A phenylalanine stood out from a helix of the target, a nucleotidyltransferase from Opitutae. Its ring lay amid other nonpolar side chains, with charged residues around the edge of the patch. All structures and effects described here are a model's predictions, plausible but unverified by experiment.

Target sequence: MLPPLTEQQIESACREFSVRQLYAFGSIATGKATPQSDVDLLVEFERDGFEGAFEQFMGFKERMEIILNRPVDLVTAKRFRNPYFQQAVEEEKKLIYAA

Starting binder, a helical miniprotein of 88 residues: DEEFYDEIIDILEELEEEVEDKEEKREVRKVIRKAKRAKRRYGKRAKLSKLAKRYLDGIYEFRENYGPKELAQGIKEILDTVEDYFNQ

A model of the two together, with the target as the first chain:
Amino acid sequence: MLPPLTEQQIESACREFSVRQLYAFGSIATGKATPQSDVDLLVEFERDGFEGAFEQFMGFKERMEIILNRPVDLVTAKRFRNPYFQQAVEEEKKLIYAA
Amino acid sequence: DEEFYDEIIDILEELEEEVEDKEEKREVRKVIRKAKRAKRRYGKRAKLSKLAKRYLDGIYEFRENYGPKELAQGIKEILDTVEDYFNQ
């Protein structure tokens, strides 16, 4: 799990970027992460249309990279074109934030 | 930076070919025309290298996570931001 100070930073970023839910998956969620591992995050934004989606997505990703001091692979549900990938993520994901 | 605009136009032209919906094609064509006008007006101006890299890298990642409407709108907003940069 993440340190408490990092949790406060994550909550603040999620509120700023209108995140509804945030999960970890991949090596972080399965306990196999190394200090060199990228951080795999699944995000669901509170969105009302498609204006501003690029800056929301990129801004949040960049903010999380600063907070975590690691590269972030940020994923939304639309990336789940492969149902087997979607199922694997759903089985291993760990909740970090819920609005 | 003509190369920035050329890459943007290439991405949009690929998107136009991939979308089947007539309305979505029309929206993508509008953004293509906007990009081509921006290239004519601003393409030879000073290099935007850091900003261009952020936008292009971001577009490639964004398109993996969003649909055609969001991608076209995102690129339109990038073009507007770059235009504002040149007109300040």
């Amino acid at each position: 799990m993440l340190p408490p100070l990092t949790e406060q930073q994550i909550e603040s970023a999620c509120r700023e970027f209108s995140v509804r839910q945030l999960y970890a998956f991949g090596s972080i969620a399965t306990g196999k992460a190394t200090p060199q591992s990228d951080v795999d995050l699944l995000v669901e934004f509170e969105r009302d249309g498609f204006e501003g989606a690029f800056e929301q997505f990129m801004g949040f990703k960049e903010r999380m990279e600063i907070i975590l001091n690691r590269p972030v692979d940020l994923v939304t549900a639309k990336r789940f074109r492969n149902p087997y990938f979607q199922q694997a993520v759903e089985e291993e994901k760990k909740l970090i934030y819920a609005a | 930076d003509e190369e920035f605009y050329d890459e943007i136009i290439d991405i949009l032209e690929e998107l136009e070919e991939e979308v089947e919906d007539k309305e979505e094609k029309r929206e993508v064509r509008k953004v293509i025309r906007k990009a081509k006008r921006a290239k004519r007006r601003y393409g030879k101006r000073a290099k935007l290298s850091k900003l261009a890299k952020r936008y292009l890298d971001g577009i490639y990642e964004f398109r993996e996570n969003y649909g055609p409407k969001e991608l076209a709108q995102g690129i339109k907003e990038i073009l507007d931001t770059v235009e504002d940069y040149f007109n300040q």

That phenylalanine was target F54, and the binder met the patch mainly with its third and fourth helices. Binder F62 lay against target A53, F54 and F57, while binder N65 hydrogen-bonded to the target backbone at L74 and T76. Every swap below was made in the binder, on the running best.

## Candidate 1

In I59A/E64Q/K69I, binder I59 had grazed target F54, E64 had grazed target R79, and K69 had rested on target F50. The swaps probably left the binder holding far less tightly. No reliable complex was predicted, so the loss could not be traced to any one swap.

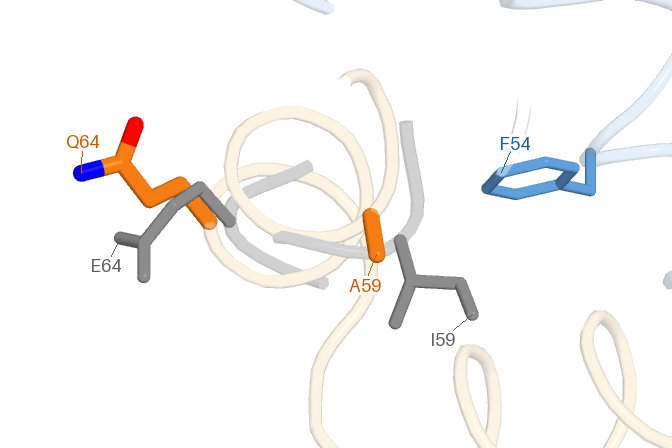
E64Q and I59A with target F54; in the close-ups, old side chains are gray, new ones orange and target residues blue. Dashes in these pictures mark polar contacts in a single prediction; the description keeps to bonds found in a majority of the models.

## Candidate 2

R54D/E61R/E77I replaced binder R54, salt-bridged to target E55 and E62; E61, salt-bridged to target K61; and E77, hydrogen-bonded to the backbone of target G52. The model's guess was that binding weakened greatly. It could not place the binder with confidence, plausibly because two charge reversals turned attraction into repulsion and isoleucine offered no side-chain hydrogen bond.

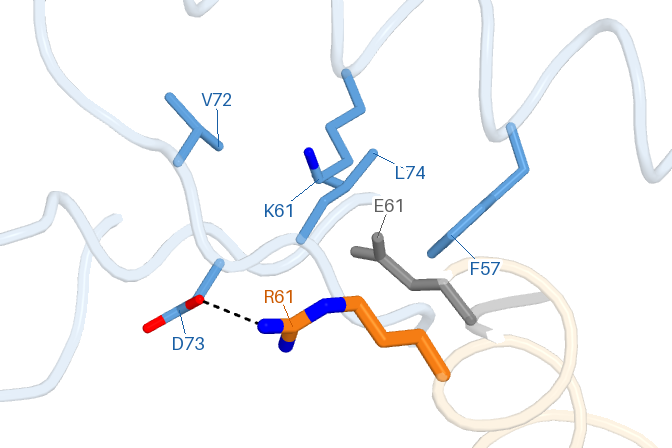
E61R with target F57, K61 and L74.

## Candidate 3

G74E/I78V changed two binder neighbors of target F54: G74 had brushed the ring and I78 had pressed against it. This binder was predicted to be a far weaker hit than the running best. Its position on the target was uncertain. Glutamate may have forced bulk and charge into a tight nonpolar space, while valine offered less surface.

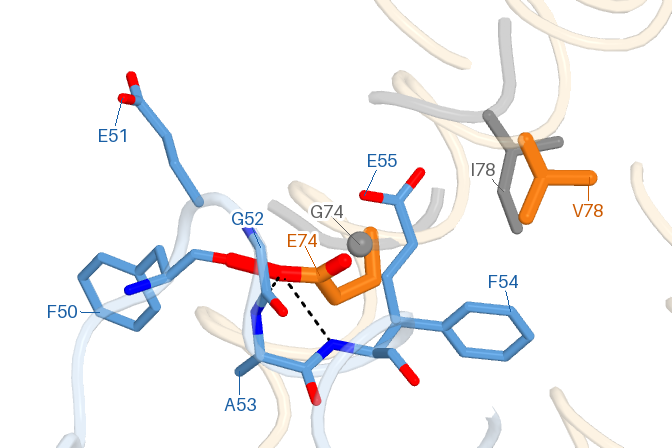
G74E and I78V with target F50, A53 and F54.

## Candidate 4

In E70A/E77W, binder E70 had lain against target F50, and E77 had bonded to the target G52 backbone. Predicted binding after the swaps was weaker. Alanine still met F50, and tryptophan covered target F54 and E55 but lacked the G52 bond. Binder I59 moved onto F54, and E61 and N65 gained hydrogen bonds, though N65 left target F57. The additions apparently did not repay the losses.

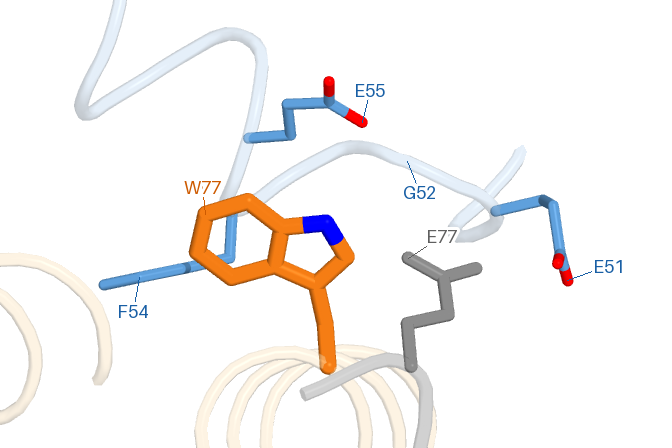
E77W with target G52, F54 and E55.

## Candidate 5

G58S/I59V/E70F altered binder G58, which had skimmed target F54 and M58; I59, which had skimmed F54; and E70, beside target F50. With these swaps, the binder appeared in the model to bind much less tightly. No dependable arrangement emerged. Crowding by serine or phenylalanine was possible, but there were no contacts to confirm it.

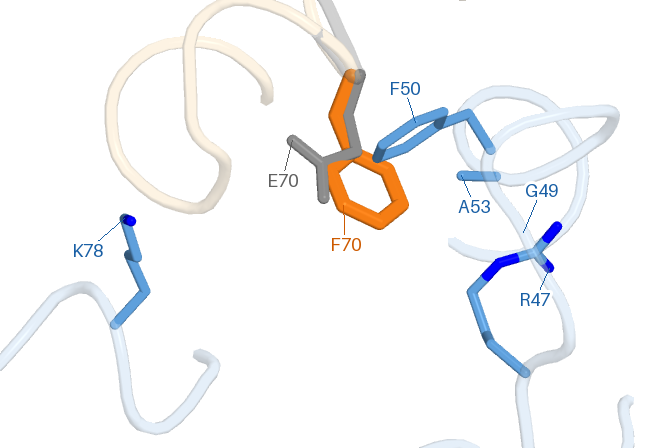
E70F with target R47, F50 and A53.

## Candidate 6

E61Q/F62M/E64L replaced binder E61, the partner of target K61; F62, seated on target A53, F54 and F57; and E64, just reaching target R79. The swaps probably loosened binding. Glutamine met F57 without a salt bridge and leucine leaned on R79, while methionine kept A53 and F54 but missed F57. A flexible chain may have filled this aromatic cluster less well than a ring.

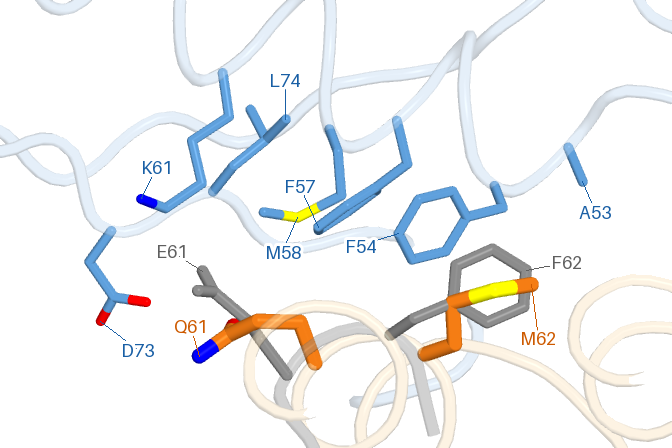
E61Q and F62M with target A53, F54, F57 and K61.

## Candidate 7

In E64S/E70M, binder E64 had lightly touched target R79, and E70 had rested on target F50. The computed guess was that binding weakened. Serine still grazed R79, and methionine reached target A53 as well as F50. These contacts did not explain the decline, though losing two acids near target arginines may have mattered.

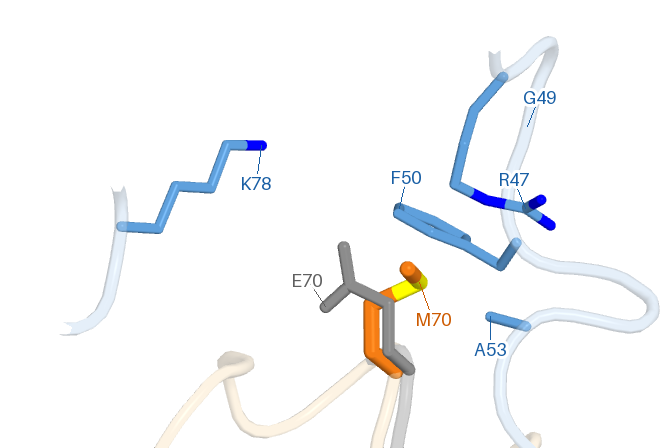
E70M with target R47, F50 and A53.

## Candidate 8

R54Y/E61A/I78L removed the salt bridges of binder R54 to target E55 and E62 and of binder E61 to target K61, and reshaped I78 on target F54. The binder was a weaker predicted hit than the running best. Tyrosine lay against target M58 and hydrogen-bonded to E62, and alanine met target F57. Leucine only brushed F54, which lost binder Y55 and gained I59. Lost charge pairing and a poorer fit around the ring were both plausible causes.

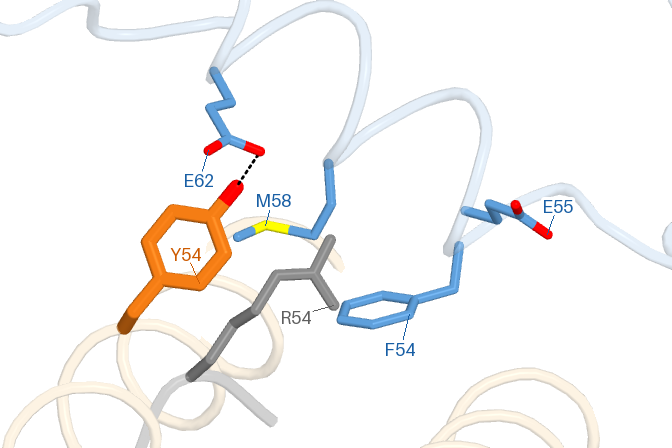
R54Y with target E55, M58 and E62.

## Candidate 9

R54Y/E77K replaced binder R54, paired with target E55 and E62, and E77, bonded to the target G52 backbone. Modelled binding afterward was far weaker. The prediction settled on no trustworthy complex, perhaps because two polar anchors had gone at once.

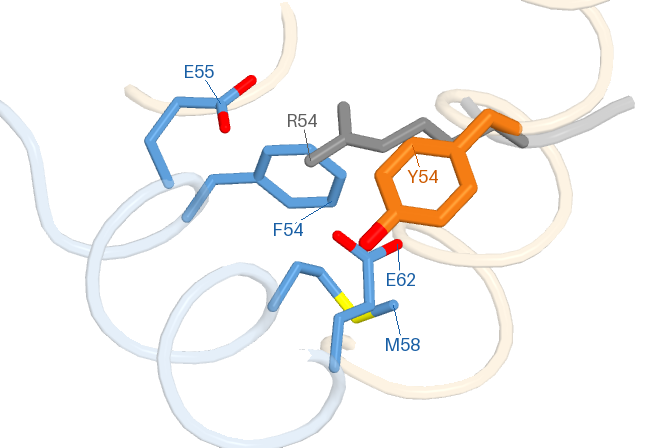
R54Y overlaid on the earlier design's pose, with target E55, M58 and E62.

## Candidate 10

In Q73E/E77R, binder Q73 had lain across target F50 and E51, and E77 had held the target G52 backbone. With the swaps, the binder appeared to bind less tightly in the prediction. Arginine formed salt bridges with target E51 and E55 but lacked the backbone bond. The new glutamate made no lasting contact, possibly repelled by E51, and binder K69 and E70 left F50. The charge pairs seemingly could not make up for releasing this loop.

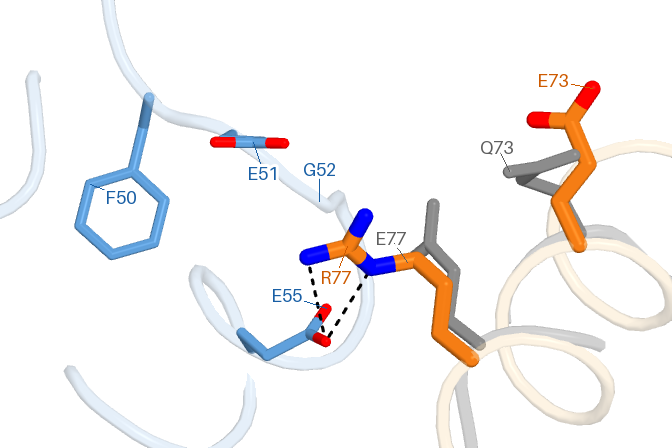
E77R and Q73E with target F50, E51, G52 and E55.

## Candidate 11

R54T/K69V/G74A changed binder R54, bridging target E55 and E62; K69, resting on target F50; and G74, grazing target F54. The swaps probably weakened the binder's hold. Alanine settled against F54, but neither threonine nor valine kept a stable contact. Both were likely too short to reach the old partners.

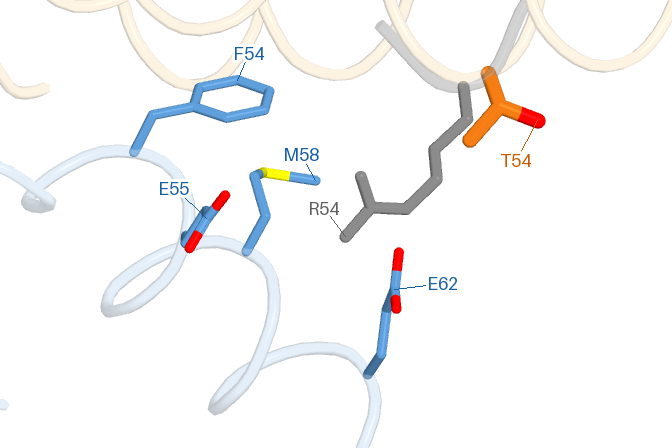
R54T with target E55, M58 and E62.

## Candidate 12

In E61L/G74A, binder E61 had lain along target K61 and formed a salt bridge with it, while G74 had only brushed target F54. The model's guess was that binding strengthened, and this became the running best. Leucine gave up the salt bridge but lay against both target F57 and K61, whose side chain has a nonpolar stem. Glutamine and alanine at this position had met only F57. Binder A74 again touched F54, its methyl probably filling a small gap. Either swap, or both, could have brought the gain.

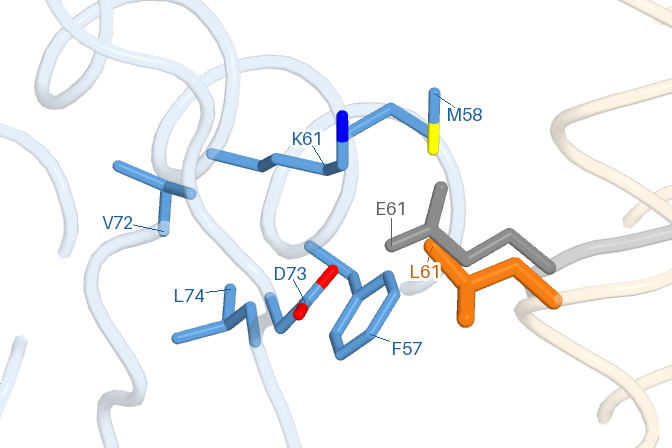
E61L with target F57, M58 and K61.

## Candidate 13

Y55L/E70D/I78V shrank binder Y55 and I78, both against target F54, and E70, against target F50. The result was a weaker predicted hit than the running best. All the replacements kept their partners, and binder E64 gained a salt bridge with target R79. The contacts gave no clear reason, although smaller side chains may have covered F54 less fully.

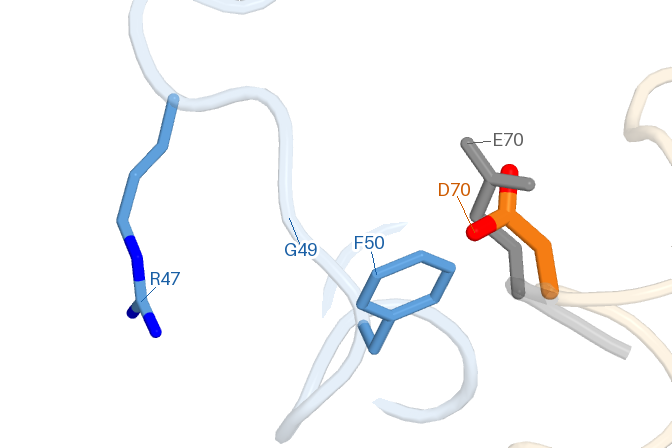
E70D with target R47 and F50.

## Candidate 14

In Y55M/E77K, binder Y55 had rested on target F54. E77 had bonded to the target G52 backbone while touching the like-charged target E51. Computed binding after the swaps was far weaker. Methionine lost F54, and lysine traded the G52 bond for a salt bridge with target E55. Binder R54 lost its own bridge to E55, so lysine may merely have taken over that partner. Binder Y66 gained target A53, evidently too little to compensate.

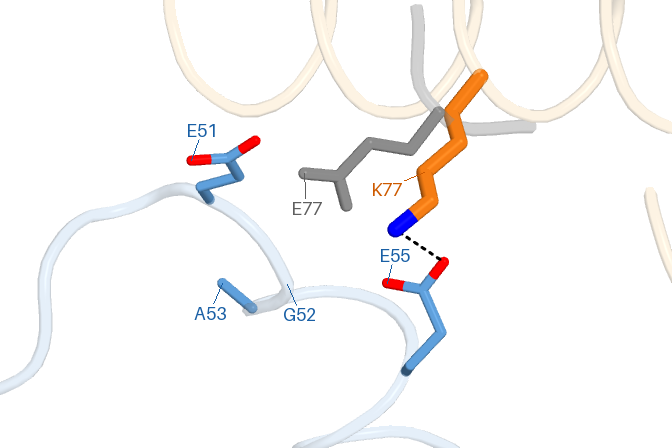
E77K with target E51, G52 and E55.

## Candidate 15

E23K/E70D/I78V changed binder E23, which had no lasting target contact; E70, on target F50; and I78, on target F54. With them, the modelled binder appeared to bind far less tightly. The new lysine stayed clear of the target, valine kept F54, and aspartate kept F50 while pairing with target K78. Binder K69 left F50, and E77 eased away from the charge of target E51. These shifts did not account for so large a drop.

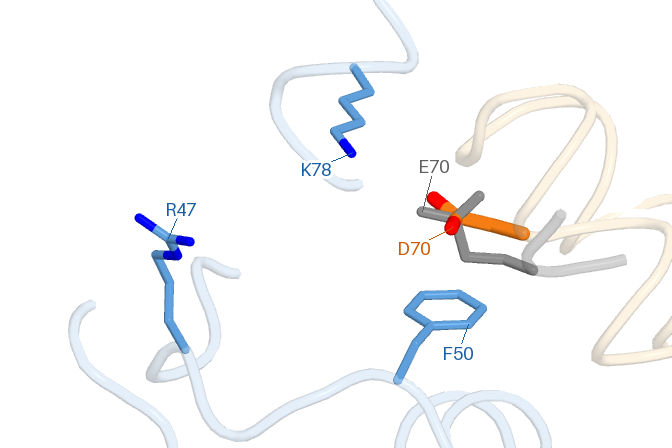
E70D with target R47, F50 and K78.

## Candidate 16

In E64D/E77L, binder E64 had leaned on target R81, and E77 had touched target E51 and bonded to the target G52 backbone. The swaps probably left binding weaker. Aspartate only grazed target R79 and R81. Leucine kept E51 but could not make the hydrogen bond, and binder K69 and E70 came off target F50. The bond may have helped hold this loop against the binder.

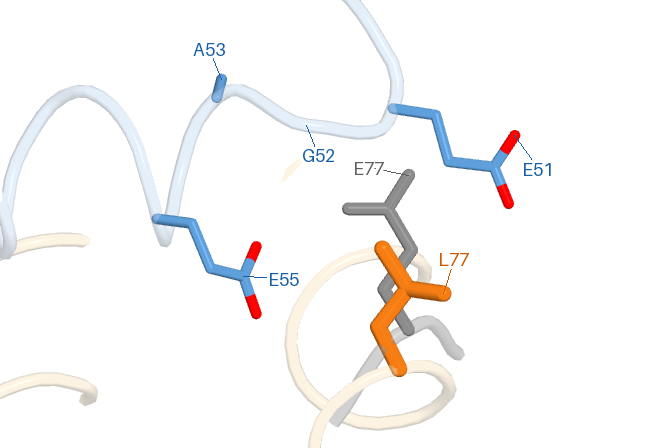
E77L with target E51 and G52.

## Candidate 17

K34R/E70D/A72L changed binder K34 and A72, neither in lasting contact with the target, and E70, which lay on target F50. The computed guess was that binding strengthened, making this the running best. Aspartate kept F50 and formed a salt bridge with target R47, while binder Y66 gained R47 and Q73 gained target E51. R34 and L72 remained off the interface but may have steadied the binder's fold. E70D had also appeared in two losing candidates, without the R47 bridge, so it could not take the credit alone.

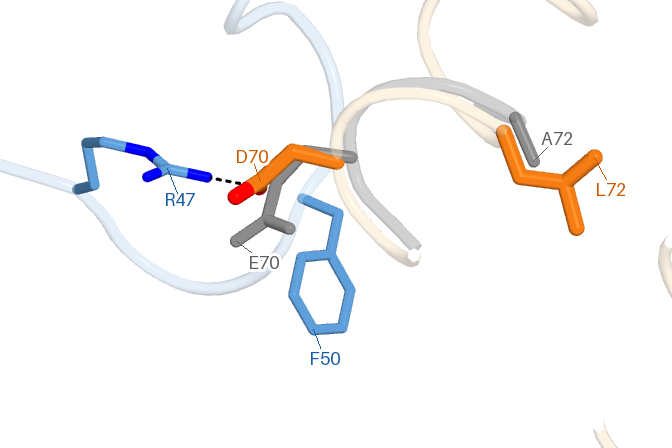
E70D and A72L with target R47 and F50.

## Candidate 18

I78V/E83D shortened binder I78, against target F54, and E83, which had no stable target contact. This binder was predicted to be a weaker hit than the running best. Valine still met F54 and aspartate stayed off the interface, but binder Y66 lost target R47 and Q73 lost target E51. A smaller support under F54 may have shifted the binder. Every candidate carrying I78V fared worse, though none tested it alone.

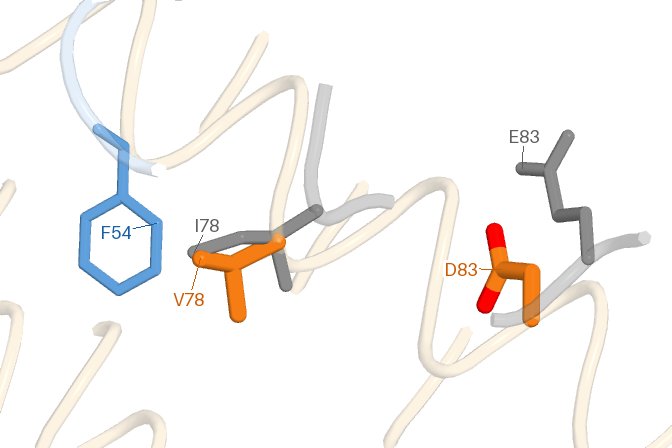
I78V and E83D with target F54.

## What the target asked of a binder

The best design overall was candidate 17, which carried K34R/E61L/E70D/A72L/G74A. It ranked above the starting binder, and its interface was predicted with confidence.

Final sequence: DEEFYDEIIDILEELEEEVEDKEEKREVRKVIRRAKRAKRRYGKRAKLSKLAKRYLDGIYLFRENYGPKDLLQAIKEILDTVEDYFNQ

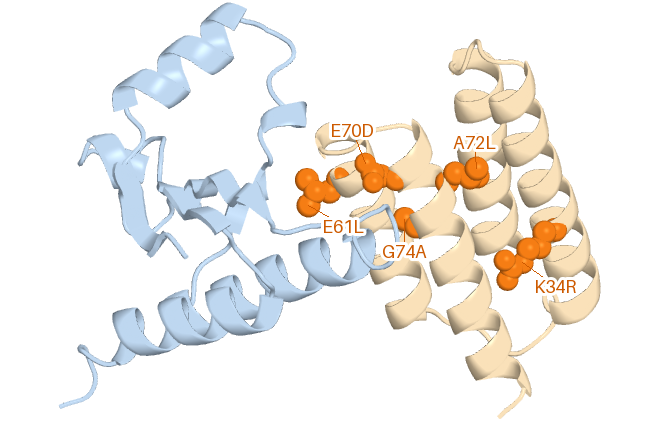
The final complex, with the target pale blue, the binder pale orange and the side chains that differ from the start as orange spheres.

The predictions favored a closely fitted nonpolar center. Target F54 was enclosed by aromatic side chains at binder positions 55 and 62, a small alanine at 74 and isoleucine at 78. Target F57 suited leucine at binder 61, alongside binder F62, N65 and Y66.

Around that center, they favored specific polar partners. Binder R54 bridged target E55 and E62, binder N65 hydrogen-bonded with target T76, and binder E77 held the target G52 backbone. The long side chains of binder K69 and Q73 covered target F50, joined by D70, whose charge could pair with target R47.

The predictions disfavored trimming the binder's side chains at 55 and 78, giving up its ring at 62, placing a bulky acid at 74, and replacing R54 or E77, even when the replacement made new contacts. Because swaps always came in groups, these preferences remained inferences from combinations.